User: What surface does this nanobody cover on its target, a bacterial DUF5615 domain-containing protein?

Target: MKTLRYLADLHISPLTCELLREAGYFVVRVSDVLCPAASDEEILRYARKHQMIIITQDLDFSALLAITNASQPSVITLRLAIPHPHSVAKILCQVLPGVEPDLVRGAIISVTEDKVKVRTLPVH

Starting nanobody: QVQLVESGGGLVQPGRSLRLSCAASGYTISRKYVAWYRQAPGKQRELVASIFYGGGTFYADSVKGRFTISRDNGKNTVYLQMNSLKPEDTAVYYCNVAVNKYWGQGTQVTVSS

Folding the sequences together gives this model.
Amino acid sequence: MKTLRYLADLHISPLTCELLREAGYFVVRVSDVLCPAASDEEILRYARKHQMIIITQDLDFSALLAITNASQPSVITLRLAIPHPHSVAKILCQVLPGVEPDLVRGAIISVTEDKVKVRTLPVH
Amino acid sequence: QVQLVESGGGLVQPGRSLRLSCAASGYTISRKYVAWYRQAPGKQRELVASIFYGGGTFYADSVKGRFTISRDNGKNTVYLQMNSLKPEDTAVYYCNVAVNKYWGQGTQVTVSS
């Protein structure tokens, strides 16, 4: 199985990214590869070019994918009440194995404390 | 207070079937994340199968075609039908409801000749 590549936006704690790397995931932070003022459109283009899956707490990425009828990149949107870095890492480690096929195909994954929603891209 | 009661484990010969049940009380499982995990001796706990919001499912490669996860919302119960059991399926099986939130105490499945 190919190792999936994740791009964590600025709202994802550096500690979360470290914990994911320790669990064996390939994770790059947006601040490591793009200007701090990079727009959501720039982040989407970077993720698409480098075949990365975006991890975010922001609904704007999924909205942009819907408007543009895009089939990539996949986006994981976390909608957690209290996104403590250890809790976020634990939730992701539990959820990611079960959604990897969807992430490869192109999907928007919404994760709350009680639900995992999968929507295949393109949204249209 | 949320309780998950697992049942249906046991000792069976290779090639046989078991059906695991996980009855939930104090929490409605309809449209929620539900999953079965297992932990074999000396190994890390691994995801076996899950149901997402909307009814989509996931199966680990090691169980595809043999195991079926389902839920009965009327009985507030999650099931795992395990067919063509192999010694490699020997483990304690755990029901999970909500993402990493509610866990059963586990039921032992042992497959040996």

Model: It covers a largely helical stretch from target Lys90 to Pro101, plus a loop and strand from Glu113 to Val118. Numbering is sequential along each chain, with no antibody scheme. All structures and outcomes here are computed, and none is confirmed by experiment.

User: What does Phe52Tyr do in the binder's CDR2?

Model: Phe52 rests against target Val99, Val116 and Val118. With tyrosine, predicted binding is weaker. No reliable pose emerges, but a hydroxyl probably suits this greasy patch poorly.

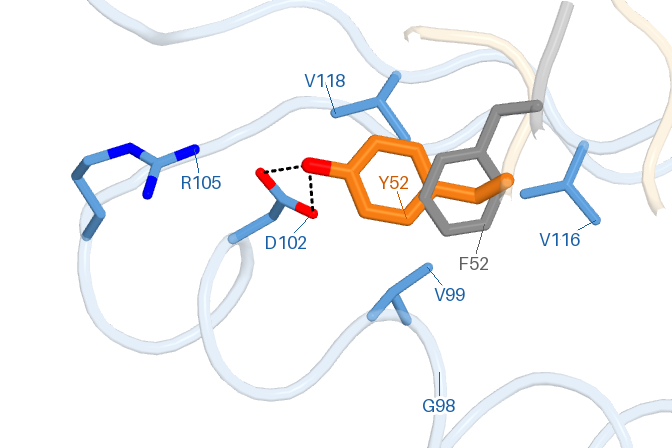
Phe52Tyr near target Val99, Val116 and Val118, with the old side chain gray, the new one orange and target residues blue. Throughout, dashed lines are the polar contacts of just the one model drawn; the text counts only contacts that most of the models share.

User: And Tyr27Gly with Ala98Thr?

Model: Tyr27 in CDR1 grazes target Asp114, and Ala98 in CDR3 sits against it. This variant is expected to be a much weaker binder. Its placement is uncertain; glycine might loosen CDR1, or threonine might crowd the target loop.

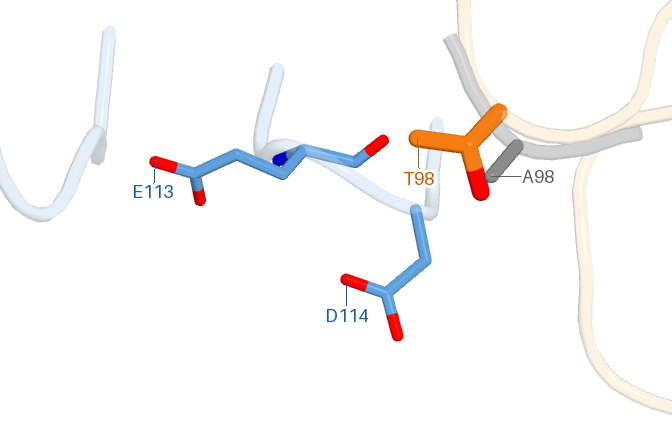
Ala98Thr, overlaid on the earlier pose, near target Glu113 and Asp114.

User: What about Phe52Pro with Phe58Lys?

Model: Phe52 covers the target's valine patch, while Phe58, also in CDR2, lies on target Gly98 and Pro101. The modelled interaction gets much weaker. There is no dependable pose, but losing both rings plausibly removes much nonpolar contact.

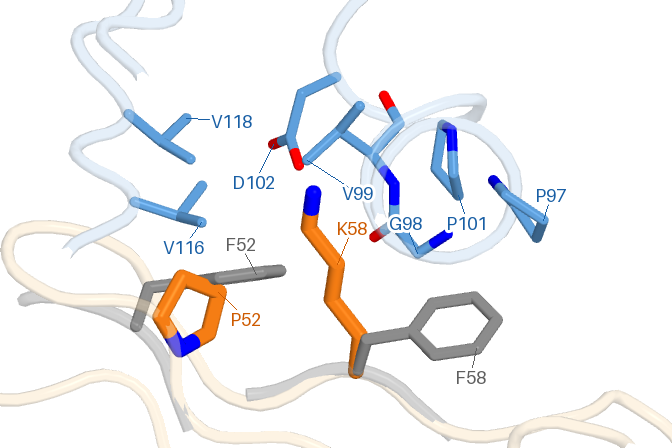
Phe52Pro and Phe58Lys, overlaid on the earlier pose, near target Gly98, Val99, Pro101, Val116 and Val118.

User: How does Tyr53Asp fare?

Model: Tyr53 in CDR2 touches target Lys115 and Lys117, and its backbone hydrogen-bonds to that of Val116. The change is predicted to strengthen binding greatly, giving the best design so far. Aspartate keeps the backbone bond and the Lys117 contact, and its negative charge probably suits the flanking lysines. Elsewhere, binder Arg31 approaches target Lys115, and binder Asn100 leaves target Lys90.

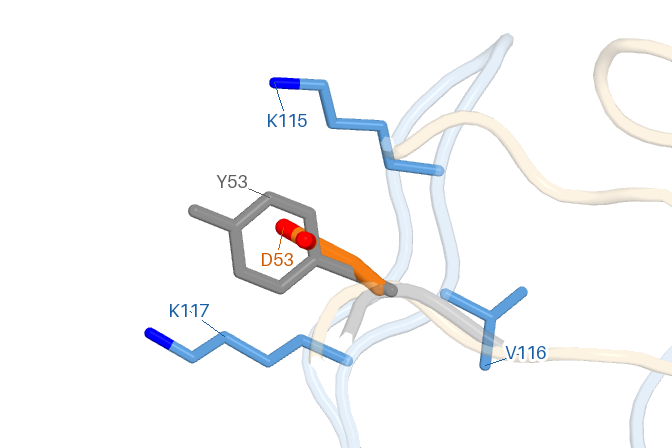
Tyr53Asp beside target Lys115, Val116 and Lys117.

User: Building on that, what about Phe58Tyr with Val99Thr?

Model: Phe58 meets target Gly98 and Pro101; binder Val99 in CDR3 meets target Ile91, Glu113 and Asp114. Predicted binding is much weaker. No pose is trustworthy, though both changes put hydroxyls on nonpolar side chains, which may make them harder to bury.

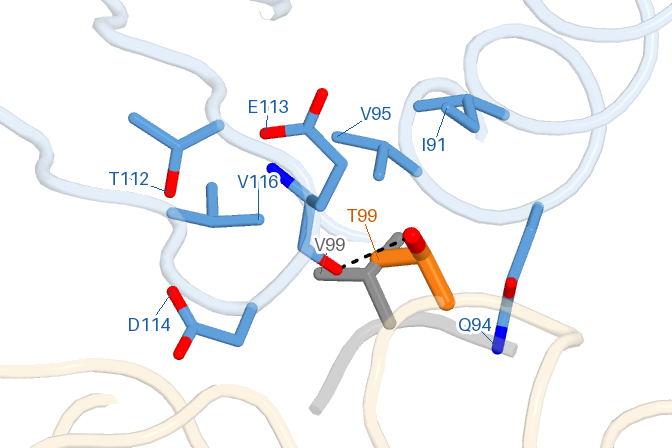
Val99Thr near target Ile91, Glu113 and Asp114.

User: And Phe58Tyr alone?

Model: This alters only the ring on target Gly98 and Pro101. The modelled interaction gets weaker. Tyrosine keeps both contacts, while target Asp114 loses touch with binder Ala98 and Val99 and gains a salt bridge to binder Lys101. The local contacts don't explain the decline, but the comparison suggests Val99Thr added to the pair's cost.

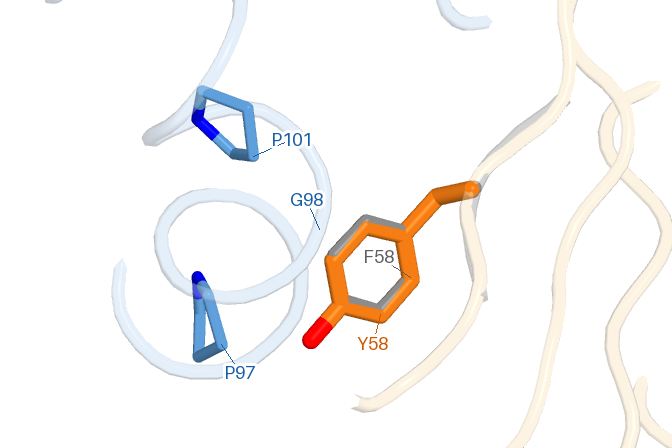
Phe58Tyr beside target Pro97, Gly98 and Pro101.

User: What happens with Lys32Arg?

Model: Lys32 in CDR1 lies against target Asp114 and Lys115. Arginine is predicted to weaken binding sharply. The complex cannot be placed reliably; since the charge is unchanged, the broader tip may be the problem.

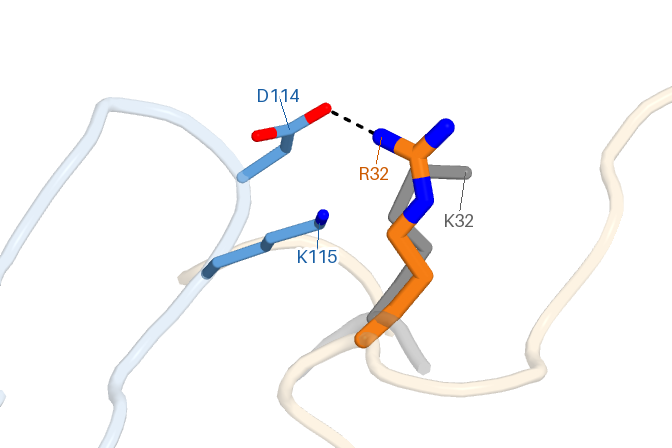
Lys32Arg beside target Asp114 and Lys115.

User: And Asn100Thr?

Model: Asn100 in CDR3 touches target Gln94 and makes a backbone hydrogen bond to it. This variant is expected to be a much stronger binder and becomes the best design so far. Threonine contacts target Lys90, Ile91 and Gln94, its methyl group probably suiting the helix's nonpolar parts. Gln94 now bonds to the backbone of binder Val99 and loses its bond to framework Tyr37.

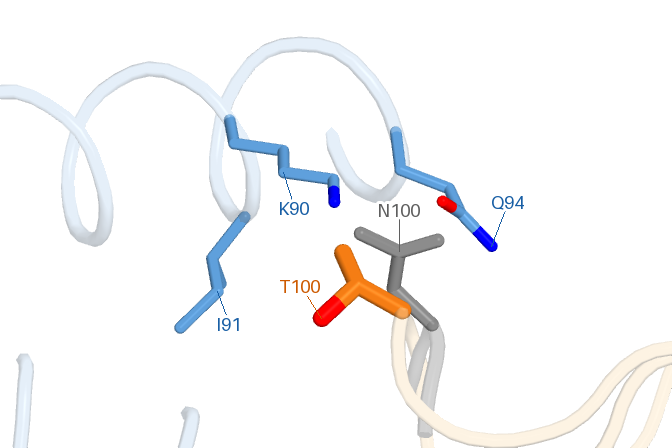
Asn100Thr beside target Lys90, Ile91 and Gln94.

User: With Asp53 and Thr100 in place, what do Tyr33Phe and Thr100Ile do together?

Model: Tyr33 in CDR1 pairs backbones with target Asp114 and leans on Val116, while Thr100 sits on the helix. Predicted binding is much weaker. No clear pose results, and the lost hydroxyl at either site, or isoleucine's bulk, could be responsible.

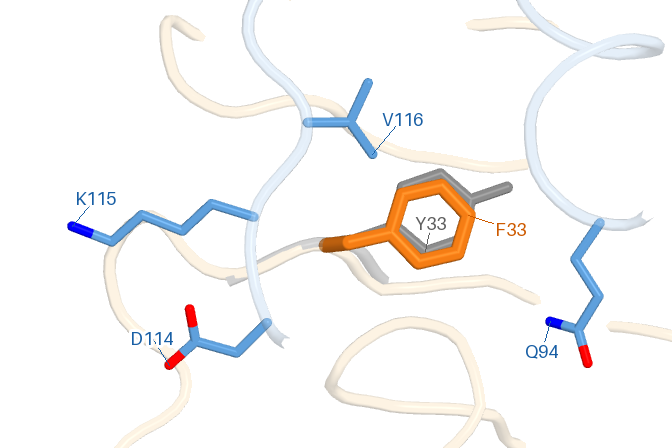
Tyr33Phe near target Gln94, Asp114 and Val116.

User: What about Val99Ile?

Model: Binder Val99 touches target Ile91, Glu113 and Asp114, with its backbone bonded to Gln94. The modelled interaction gets much weaker. Isoleucine adds packing against Gln94 and Val95 but leaves Asp114. Binder Lys32 gains a salt bridge to Asp114, but binder Tyr27, Thr100 and Lys101 lose their respective links to target Asp114, Gln94 and Glu113. The extra bulk may displace its neighbours.

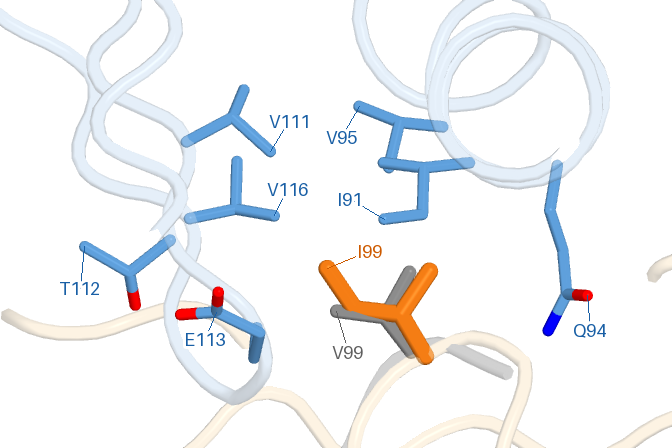
Val99Ile near target Ile91, Gln94, Val95 and Glu113.

User: How does Arg31Asp fare?

Model: Arg31 in CDR1 sits near the similarly charged target Lys115. Reversing its charge is predicted to weaken binding. Aspartate touches Lys115 and forms a salt bridge with it, so the contacts don't account for this result.

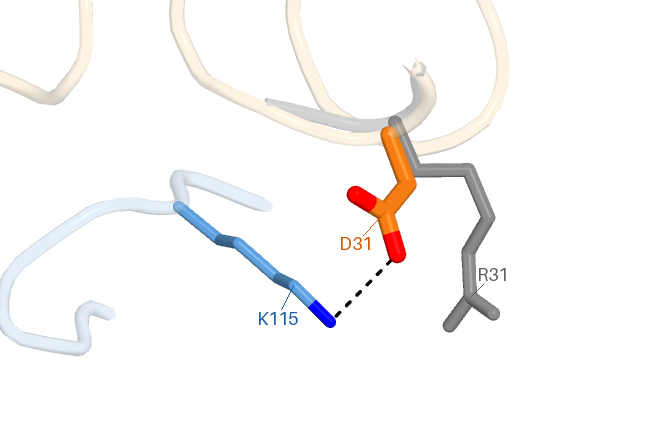
Arg31Asp beside target Lys115.

User: And Tyr33Asp?

Model: Tyr33 lies on target Val116 and bonds to the backbone of Asp114. The variant is expected to be a much weaker binder. Its pose is unresolved, but it probably suffers from losing the ring and bringing negative charge near Asp114.

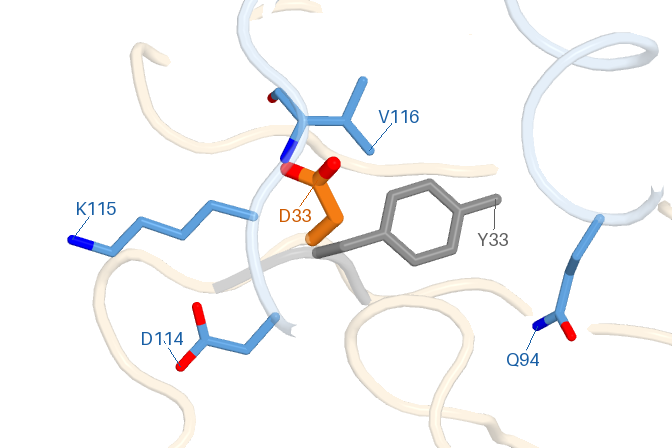
Tyr33Asp, overlaid on the earlier pose, near target Asp114, Lys115 and Val116.

User: What does Tyr27Trp do?

Model: In the best design so far, Tyr27 hydrogen-bonds to target Asp114. With tryptophan, predicted binding is much weaker. No convincing pose appears; the larger ring lacks the hydroxyl and may be unable to reproduce that bond.

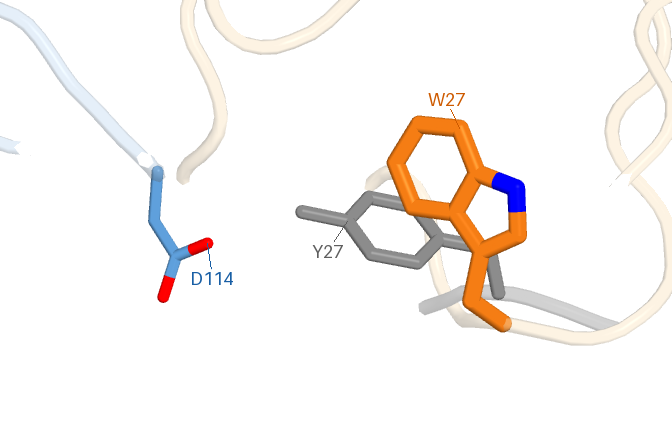
Tyr27Trp near target Asp114.

User: What about Ala98Gly with Val99Ile?

Model: Binder Ala98 rests on target Asp114, and binder Val99 on Ile91, Glu113 and Asp114. The modelled interaction gets stronger, and both changes carry forward. Glycine only brushes the target loop, while isoleucine reaches Ile91, Gln94, Val95, Asp114 and Val116. Binder Lys101 gains a salt bridge to Asp114, though Thr100 loses contact with Gln94. Since Val99Ile alone fares badly, glycine probably supplies the room or flexibility that isoleucine needs. Glycine alone is untested.

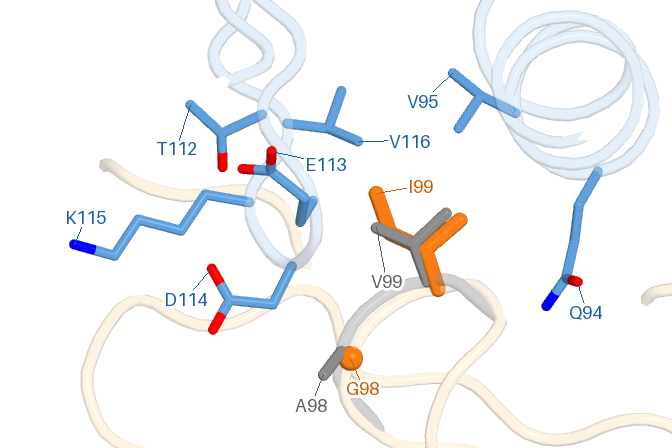
Ala98Gly and Val99Ile near target Gln94, Val95, Asp114 and Val116.

User: And Asn96Ala?

Model: Asn96 in CDR3 hydrogen-bonds to target Gln94. Alanine is predicted to weaken binding greatly. It makes no lasting contact, binder Ile99 loses its hold on Gln94, and Tyr27 loses its bond to target Asp114. New contacts from binder Lys32, Tyr33 and Tyr37 apparently cannot compensate. Asn96 may position Gln94 for the rest of CDR3.

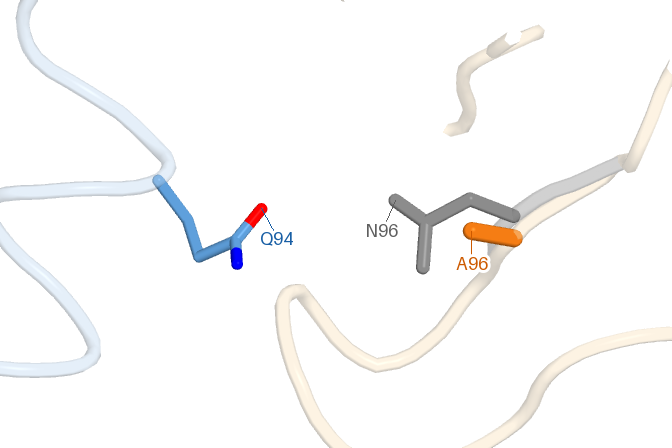
Asn96Ala near target Gln94.

User: How about Tyr27Gln with Ile99Val?

Model: Tyr27 bonds to target Asp114, and Ile99 spans the target's helix, loop and strand. Predicted binding is weaker. Glutamine finds no stable partner, and valine no longer reaches target Val95 or Val116. Binder Thr100 and Trp103 gain contact with target Gln94, while Lys32 leaves target Lys115. Either change could explain the decline.

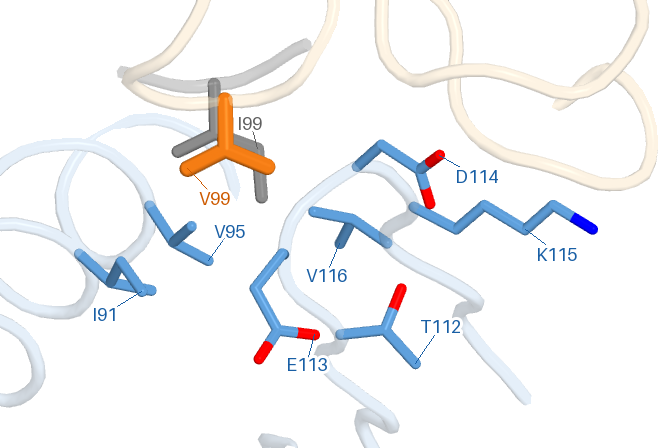
Ile99Val near target Ile91, Val95, Glu113 and Val116.

User: Which design is best overall?

Model: The one carrying Tyr53Asp, Ala98Gly, Val99Ile and Asn100Thr, which is expected to be a much stronger binder than the starting nanobody and has a confidently predicted interface.

Its sequence: QVQLVESGGGLVQPGRSLRLSCAASGYTISRKYVAWYRQAPGKQRELVASIFDGGGTFYADSVKGRFTISRDNGKNTVYLQMNSLKPEDTAVYYCNVGITKYWGQGTQVTVSS

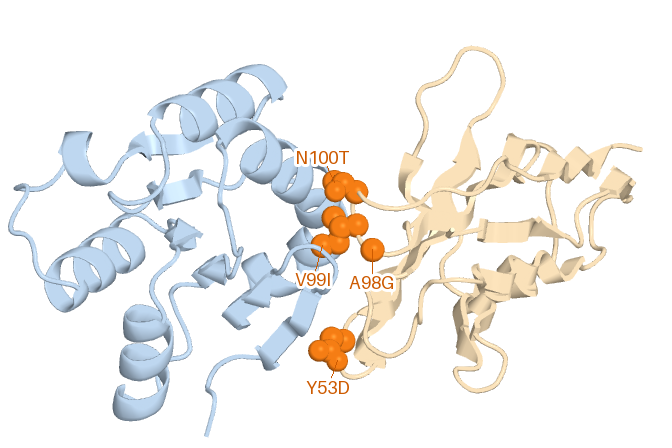
The final complex, with the target pale blue, the binder pale orange and side chains that differ from the start as orange spheres.

User: So what does this target want from a binder?

Model: In CDR2, the predictions favor phenylalanine at 52 on the target's valine patch, phenylalanine at 58 over target Gly98 and Pro101, and aspartate at 53 beside target Lys117.

Along the helix, they favor binder Asn96 bonding to target Gln94, threonine at 100 against target Lys90 and Ile91, and isoleucine at 99, provided glycine precedes it. Around target Asp114, they favor keeping binder Tyr27, Lys32 and Tyr33, with the backbones of binder residues 33 and 53 bonding to the target's loop and strand.

They disfavor adding polar groups at the nonpolar contacts, enlarging binder residues 27 or 32, and placing aspartate at 31 or 33, even where a new salt bridge forms.